Mutational analysis of a nanobody designed against a fish C-type lectin domain

The starting design was a 118-residue nanobody (VHH) modelled against a C-type lectin domain-containing protein from Cyprinodontoidei.

Target sequence: MAAGLVFTLVLGLSFGLWDGADAGCQLRAPTKLDCPAGWSWFERRCFVFVRYKKSWAAAEKYCLSLDSHLASYHSAEEYKFIRNLVHQATGKHTETWIGGYDSAQERTWFWSDGSKFMVTNWGPGEPNNGRGIEDCMDINIKGQDNVNDDDCAKKLPFICVIPV

Starting nanobody: EVQLVESGGGLVQPGGSLRLSCAASGYTSSILFMGWYRQAPGKGREFVAAINRGGNTQYADSVKGRFTISRDNSKNTVYLQMNSLRAEDTAVYYCAAFSLGDSAGRYWGQGTQVTVSS

Computed backbone of the complex, before any changes:
């Protein structure tokens, strides 16, 4: 069992964060040691699975309290990483909220973290009909290897993400 | 709770331009997106444009290339620049915001009338 080294960049006065630009002593690309303790690294982003079941909006608010957002993904490899993260945390492919929503225009999605949405790995018959503001994205419905839109009021565990 | 106030509607000739504004107030830190919808007489409300917190935009096909949504985050204001206006753009334009506040959901302004006629 290896203890992860938490590396915190200092910016401003409140948190004692290290300035990443202070690389004159140790100039390097970010690594998995730059993730907060308990978070998992993938390609300059840090992810955490949160087992508490919350509605989509409550899950995003929880992630915001950690200076993060519900997870987005931007490649098939990152999607697979997220799916494996859930499997490692729960022992199975547990149904889990991620950050997609289509509340602005039906079938046209945004990520809650504000990044550009380019996802195409929908499950069979998905996305299906949402009503009003309740079109939210989850993964692993019935354990399946795809994404689904679901009632945003459903209480599920979720994944938060921050960039490094 | 979020409150939205639209302005900038009016009467304009075909081919003309208008700029709509929507100012958000209240619990604005939880807003995920703001956008514009419109409702013509006898028709349902339809999507026009939206912008999220990261600046990504969506447009209805009927307005793409003619309308531009933008925002001023320091004032929680979004704008809809409407160019090359057509008679079919005549509608009440509603600002909307989706917020994660205590009552997560979509909030609406009272609307501003846009009339395109010669």
């Amino acid at each position: 069992m290896a203890a992860g080294l938490v590396f915190t960049l200092v910016l401003g006065l409140s948190f004692g964060l290290w300035d990443g630009a202070d690389a004159g002593c140790q100039l390097r690309a970010p690594t998995k040691l730059d993730c907060p303790a308990g978070w998992s690294w993938f390609e300059r982003r840090c992810f955490v699975f949160v087992r508490y079941k919350k509605s989509w909006a409550a899950a995003e608010k929880y992630c915001l309290s950690l200076d993060s957002h519900l997870a987005s993904y931007h490649s098939a490899e990152e999607y697979k990483f997220i799916r494996n993260l859930v499997h490692q945390a729960t022992g199975k492919h547990t149904e889990t909220w991620i950050g997609g929503y289509d509340s602005a225009q039906e079938r046209t999605w945004f990520w809650s973290d504000g990044s550009k949405f380019m996802v195409t790995n929908w499950g069979p018959g998905e996305p299906n009909n949402g009503r009003g503001i309740e079109d939210c994205m989850d993964i692993n419905i019935k354990g399946q290897d795809n994404v689904n839109d679901d009632d945003c009021a459903k209480k599920l565990p979720f994944i938060c993400v921050i960039p490094v | 709770e979020v409150q939205l106030v639209e302005s900038g509607g009016g009467l304009v000739q075909p081919g003309g331009s208008l700029r709509l504004s929507c100012a958000a107030s209240g619990y604005t830190s939880s807003i995920l997106f703001m956008g514009w919808y419109r409702q013509a007489p006898g028709k349902g409300r339809e999507f026009v444009a939206a912008i999220n917190r990261g600046g990504n935009t969506q447009y209805a096909d009927s307005v793409k290339g003619r309308f531009t949504i933008s925002r001023d985050n320091s004032k929680n204001t979004v704008y809809l620049q409407m160019n090359s206006l057509r008679a079919e753009d005549t509608a009440v334009y509603y600002c909307a915001a989706f917020s994660l506040g205590d009552s997560a959901g979509r909030y609406w302004g009272q609307g501003t009338q846009v009339t395109v006629s010669s």

Nothing was measured in the laboratory: all structures and outcomes were computed. Numbering runs sequentially along each chain and follows no antibody scheme.

The nanobody sat across a target helix and the neighbouring loops. CDR3 Leu100 lay against the helix at Ala57, Glu60 and Lys61, while CDR1 Leu32 met the target's Trp56 and Tyr101. CDR1 Phe33 covered loop residues Tyr101, Ser103, Ala104 and Phe110, and CDR2 gathered around Phe110. Framework Tyr37 hydrogen-bonded to the target's Ala104 backbone. Each mutant was made from, and compared with, the best design so far, termed the incumbent.

Mutant 1. R106K, in CDR3, was predicted to enhance affinity over the starting design. Lysine kept both arginine's positive charge and its hydrogen bond to the target's Ser103 backbone. Elsewhere, the backbone of binder Leu100 gained a hydrogen bond to target Lys61, so the slimmer side chain may have let CDR3 settle against the helix. This mutant became the incumbent.

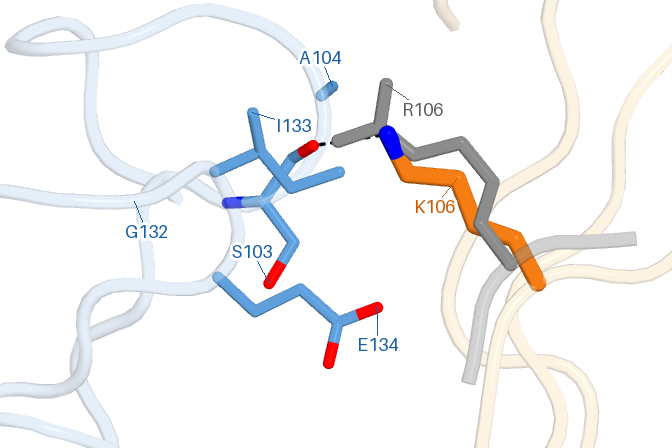
R106K near target Ser103, Ala104 and Glu134, with the old side chain in gray, the new one in orange and target residues in blue. Each close-up shows one of several predicted models, with close polar atoms joined by dashes; the discussion ignores those that don't recur across predictions.

Mutant 2. The model estimated that A50P/N52D/Q58K, all in CDR2, boosted binding. Pro50 added target Ala104 to alanine's contact with Phe110, and Asp52 stayed against Phe110. Lys58 still touched target Thr108 but gave up glutamine's hydrogen bond to its backbone and the contact with Phe110. With further contacts lost at binder Phe33, Phe47 and Asn56, the interface offered no clear explanation for the gain. All three mutations were carried forward.

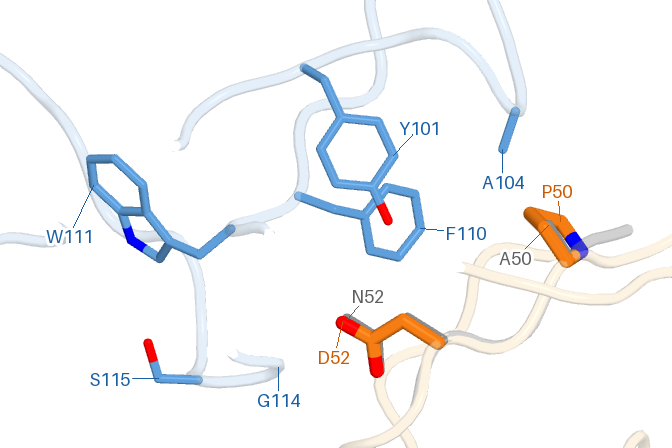
N52D and A50P beside target Ala104, Phe110 and Gly114.

Mutant 3. Put simply, L32H made the nanobody stick far less tightly in the prediction. Leu32 of CDR1 had rested against the target's Trp56 and Tyr101, whereas the mutant could not be placed reliably. The more polar histidine was probably a poor partner for this aromatic patch. Leu32 was retained.

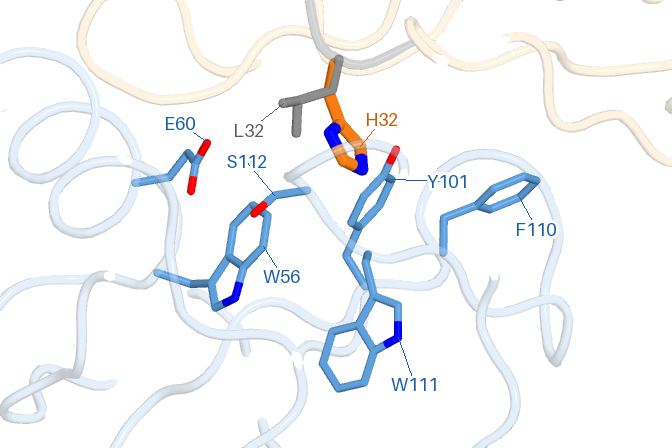
L32H laid onto the incumbent's pose, near target Trp56 and Tyr101.

Mutant 4. Given D52N/G54K/T57I/L100I, the nanobody was expected to fall far short of the incumbent, and no dependable pose emerged. In CDR2, Asp52 had contacted target Phe110, while Gly54 and Thr57 had only grazed target Gly114 and Phe110, respectively. Leu100 had lain on the helix at Ala57 and Glu60. Isoleucine branches closer to the backbone and might have fitted there less well, but the four effects could not be separated. None was kept.

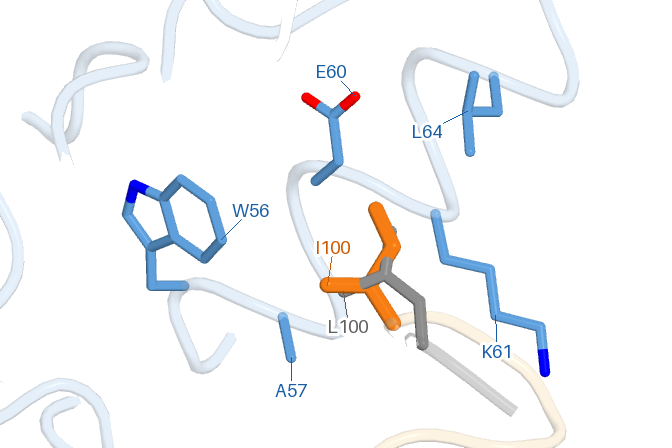
L100I laid onto the incumbent's pose, beside target Ala57, Glu60 and Lys61.

Mutant 5. F33L/G101I/S103D/G105K was predicted to be a stronger binder than the incumbent. In CDR1, Leu33 kept target Tyr101 and exchanged Ser103 and Ala104 for Phe110. In CDR3, Asp103 hydrogen-bonded to target Ser55, where serine had lacked a steady partner. Ile101, like glycine before it, only brushed target Lys61, and position 105 still made no lasting contact. Binder Phe98 also reached target Tyr101, and binder Lys106 formed a salt bridge with target Glu134. These additions plausibly helped, although no single mutation could be credited. All four were adopted.

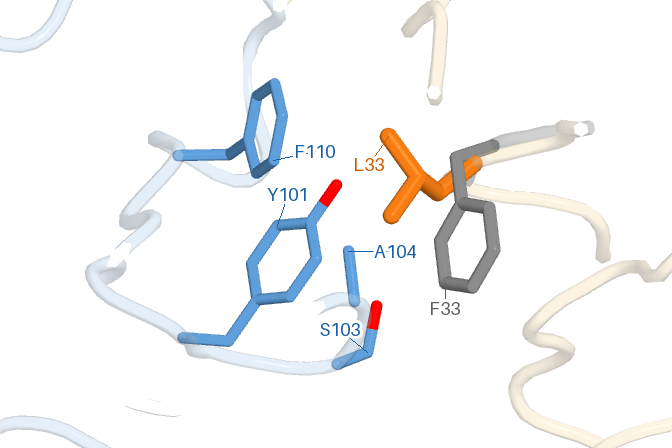
F33L among target Tyr101, Ser103, Ala104 and Phe110.

Mutant 6. Following L100E, the target was predicted to be bound far worse. Leucine had covered helix residues Ala57, Glu60 and Lys61, with a backbone hydrogen bond to the last. Glutamate lost these contacts and placed a negative charge near the target's Glu60. Repulsion and the loss of nonpolar surface probably both contributed. Leu100 stayed.

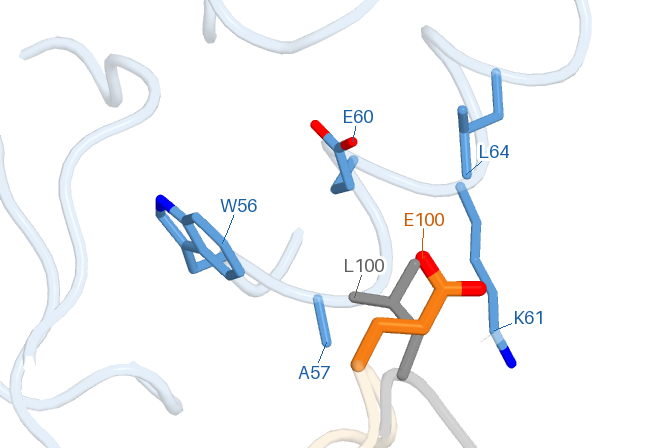
L100E next to target Ala57, Glu60 and Lys61.

Mutant 7. K58Q, which restored the original CDR2 residue, was predicted to leave affinity about the same. Both side chains lay against target Thr108. The positive charge therefore seemed dispensable, suggesting that the gain in mutant 2 had owed little to lysine. The incumbent kept Lys58.

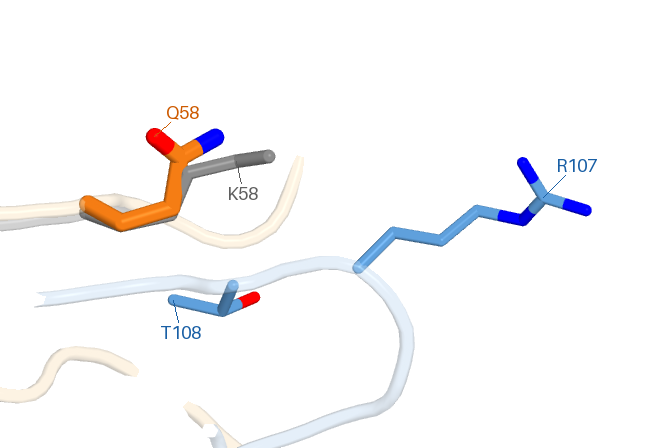
K58Q near target Arg107 and Thr108.

Mutant 8. The model estimated that I101V did not appreciably change binding. Either residue made only glancing contact with target Lys61, so removing one carbon at this edge of CDR3 apparently cost little. Ile101 remained.

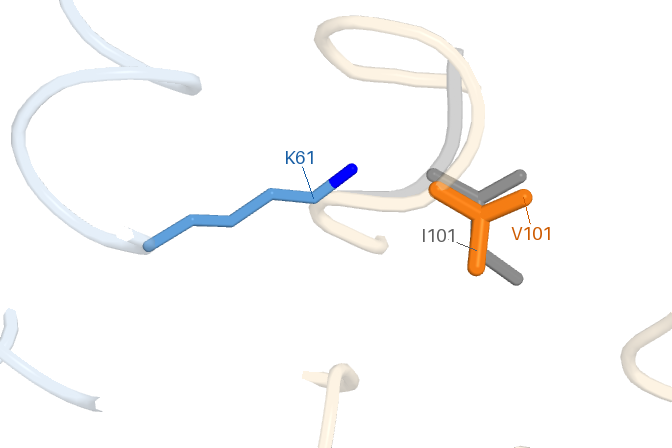
I101V beside target Lys61.

Mutant 9. L33P made the modelled nanobody stick much less tightly. Leucine had bridged the target's Tyr101 and Phe110, but with proline the complex had no reliable arrangement. Proline restricts the backbone and lacks an amide hydrogen, which may have distorted the end of CDR1. The mutation was discarded.

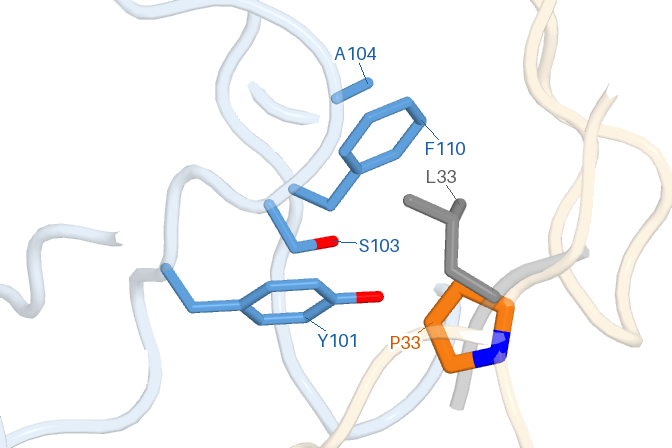
L33P laid onto the incumbent's pose, near target Tyr101 and Phe110.

Mutant 10. With L33V, the nanobody was expected to surpass the incumbent in binding. Valine kept leucine's contacts with target Tyr101 and Phe110 and added Ala104. Binder Tyr37 gained a hydrogen bond to target Gln105, Pro50 reached the same residue, and Phe98 met target Ala104. The salt bridge from binder Lys106 to target Glu134 disappeared, and so was apparently not essential. A compact side chain that, unlike proline, leaves the backbone amide intact may have let the target loop draw closer. Val33 was carried forward.

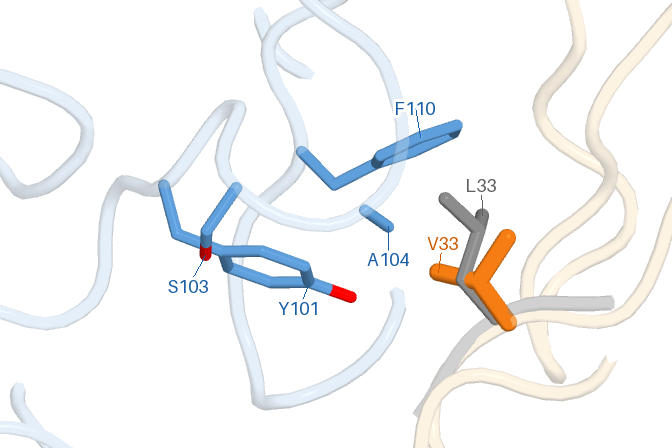
L33V among target Tyr101, Ala104 and Phe110.

Mutant 11. V33Y/P50A/D52N was a far weaker binder in the prediction. Tyr33 kept target Tyr101 and Phe110 and hydrogen-bonded to Ser103, but lost Ala104. Ala50 and Asn52 still touched target Phe110, although position 50 lost Gln105. The pose shifted: binder Lys58 and Phe98 picked up target Phe110 and Glu134, respectively, while Tyr37 lost its hydrogen bonds to Ala104 and Gln105. Because Ala50 and Asn52 had been present at the start, the bulky tyrosine was a plausible cause, though it was not tested alone. The incumbent stood.

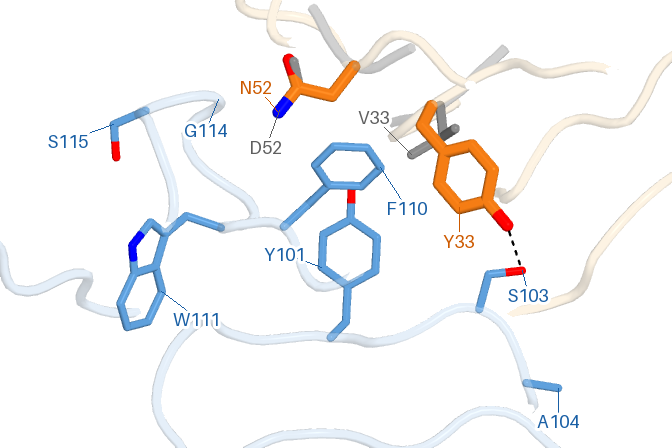
V33Y and D52N near target Tyr101, Ser103, Ala104 and Phe110.

Mutant 12. After T57L/F98L/D103H, the target was expected to be bound much more poorly. Leu57, like threonine, scarcely reached target Phe110. In CDR3, Leu98 kept only Tyr101 of phenylalanine's three target partners, losing Ser103 and Ala104. His103 gave up the hydrogen bond to target Ser55 and merely skimmed Ala57. Binder Phe47 gained target Glu106, but Val33 lost Tyr101 and Ala104, and Tyr37 lost its bond to the Ala104 backbone. The centre of the interface appeared to have loosened, and the set was rejected.

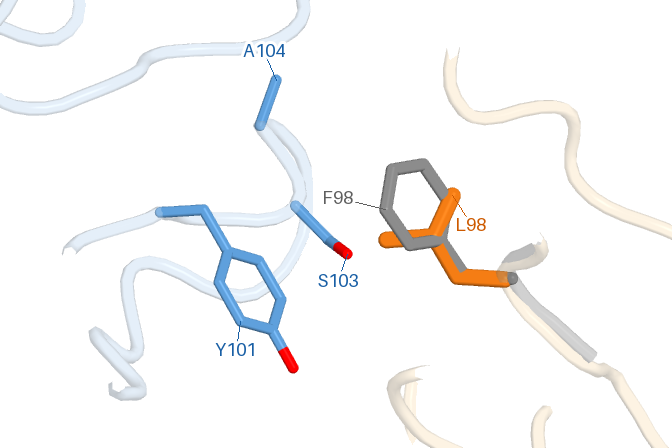
F98L beside target Tyr101, Ser103 and Ala104.

Mutant 13. P50I was predicted to roughly preserve the incumbent's affinity. Isoleucine maintained proline's contacts with target Gln105 and Phe110 and added Thr108, without evident benefit. This suggested that nonpolar contact mattered more here than proline's ring. Pro50 was kept.

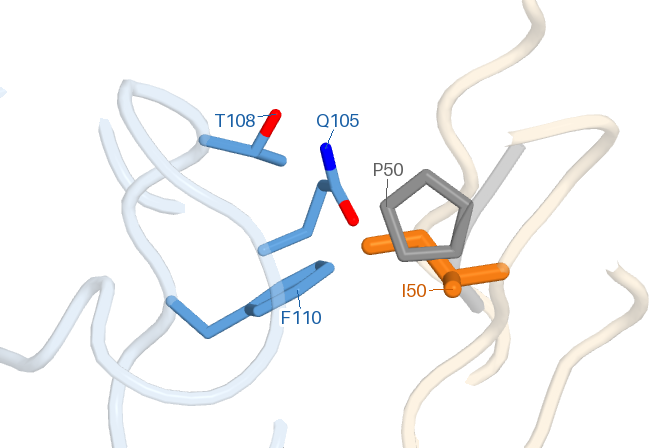
P50I against target Gln105, Thr108 and Phe110.

Mutant 14. The model estimated that L100W greatly diminished binding. Tryptophan retained target Ala57 and Lys61 and extended to Leu64, but lost Glu60. Hydrophobicity alone was evidently insufficient, and the large ring may have seated poorly on a helix surface that suited leucine. The incumbent was unchanged.

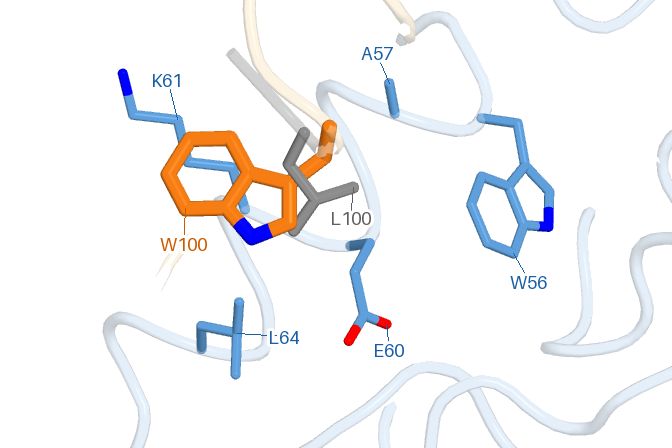
L100W along target Ala57, Glu60, Lys61 and Leu64.

Mutant 15. L32Y/D103Q/K106P made the nanobody stick far less tightly in the model, leaving its placement uncertain. The mutations altered three contact points together: Leu32 against target Trp56 and Tyr101, Asp103 bonded to target Ser55, and Lys106 bonded to the target's Ala104 backbone. Tyrosine may have crowded the aromatic patch, and proline cannot donate a hydrogen bond, but the cause was not isolated. None was adopted.

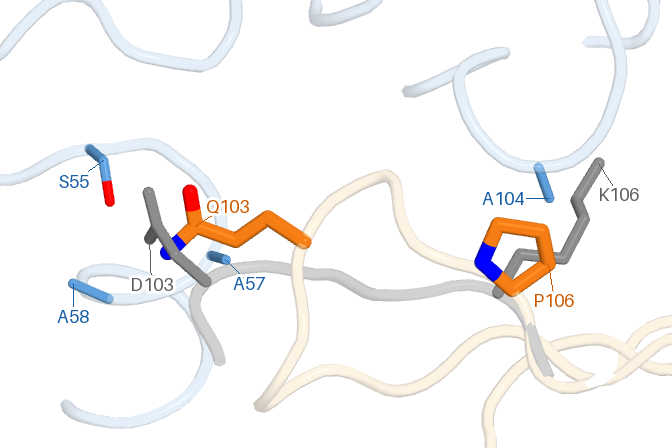
D103Q and K106P laid onto the incumbent's pose, near target Ser55 and Ala104.

The best design overall was mutant 10, which carried F33V/A50P/N52D/Q58K/G101I/S103D/G105K/R106K. It had a confidently modelled interface and was predicted to bind far better than the starting design.

Final nanobody: EVQLVESGGGLVQPGGSLRLSCAASGYTSSILVMGWYRQAPGKGREFVAPIDRGGNTKYADSVKGRFTISRDNSKNTVYLQMNSLRAEDTAVYYCAAFSLIDDAKKYWGQGTQVTVSS

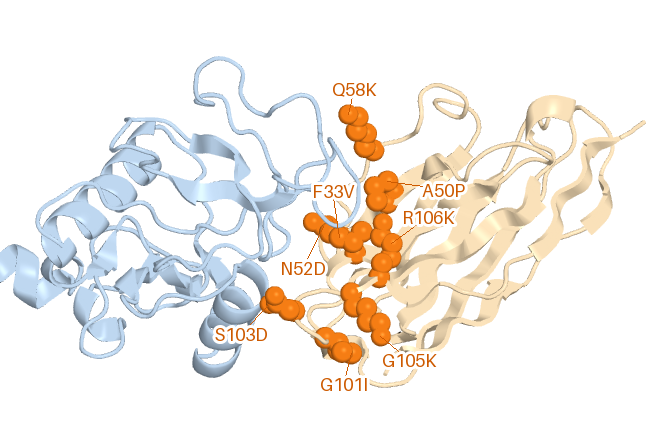
The whole final complex, with the target in pale blue, the binder in pale orange and side chains that differ from the start as orange spheres.

Taken together, the predictions favoured closely fitting nonpolar side chains at the core: binder Leu32 against target Trp56 and Tyr101, Val33 among Tyr101, Ala104 and Phe110, and Leu100 on the helix. Binder Phe98 added aromatic cover over the target loop, and position 50 accepted proline or isoleucine beside Phe110. Hydrogen bonds surrounded this core, from binder Tyr37 to target Ala104 and Gln105, Asn56 to the Gly114 and Ser115 backbone, Asp103 to Ser55, and Lys106 to the Ala104 backbone. Binder positions 58 and 101 tolerated the substitutions tried singly. The predictions argued against histidine at binder position 32, proline at 33, and an acidic or oversized residue at 100. Less certainly, since these were tested only in combination, they disfavoured tyrosine at 32 or 33 and replacement of Phe98 or Asp103.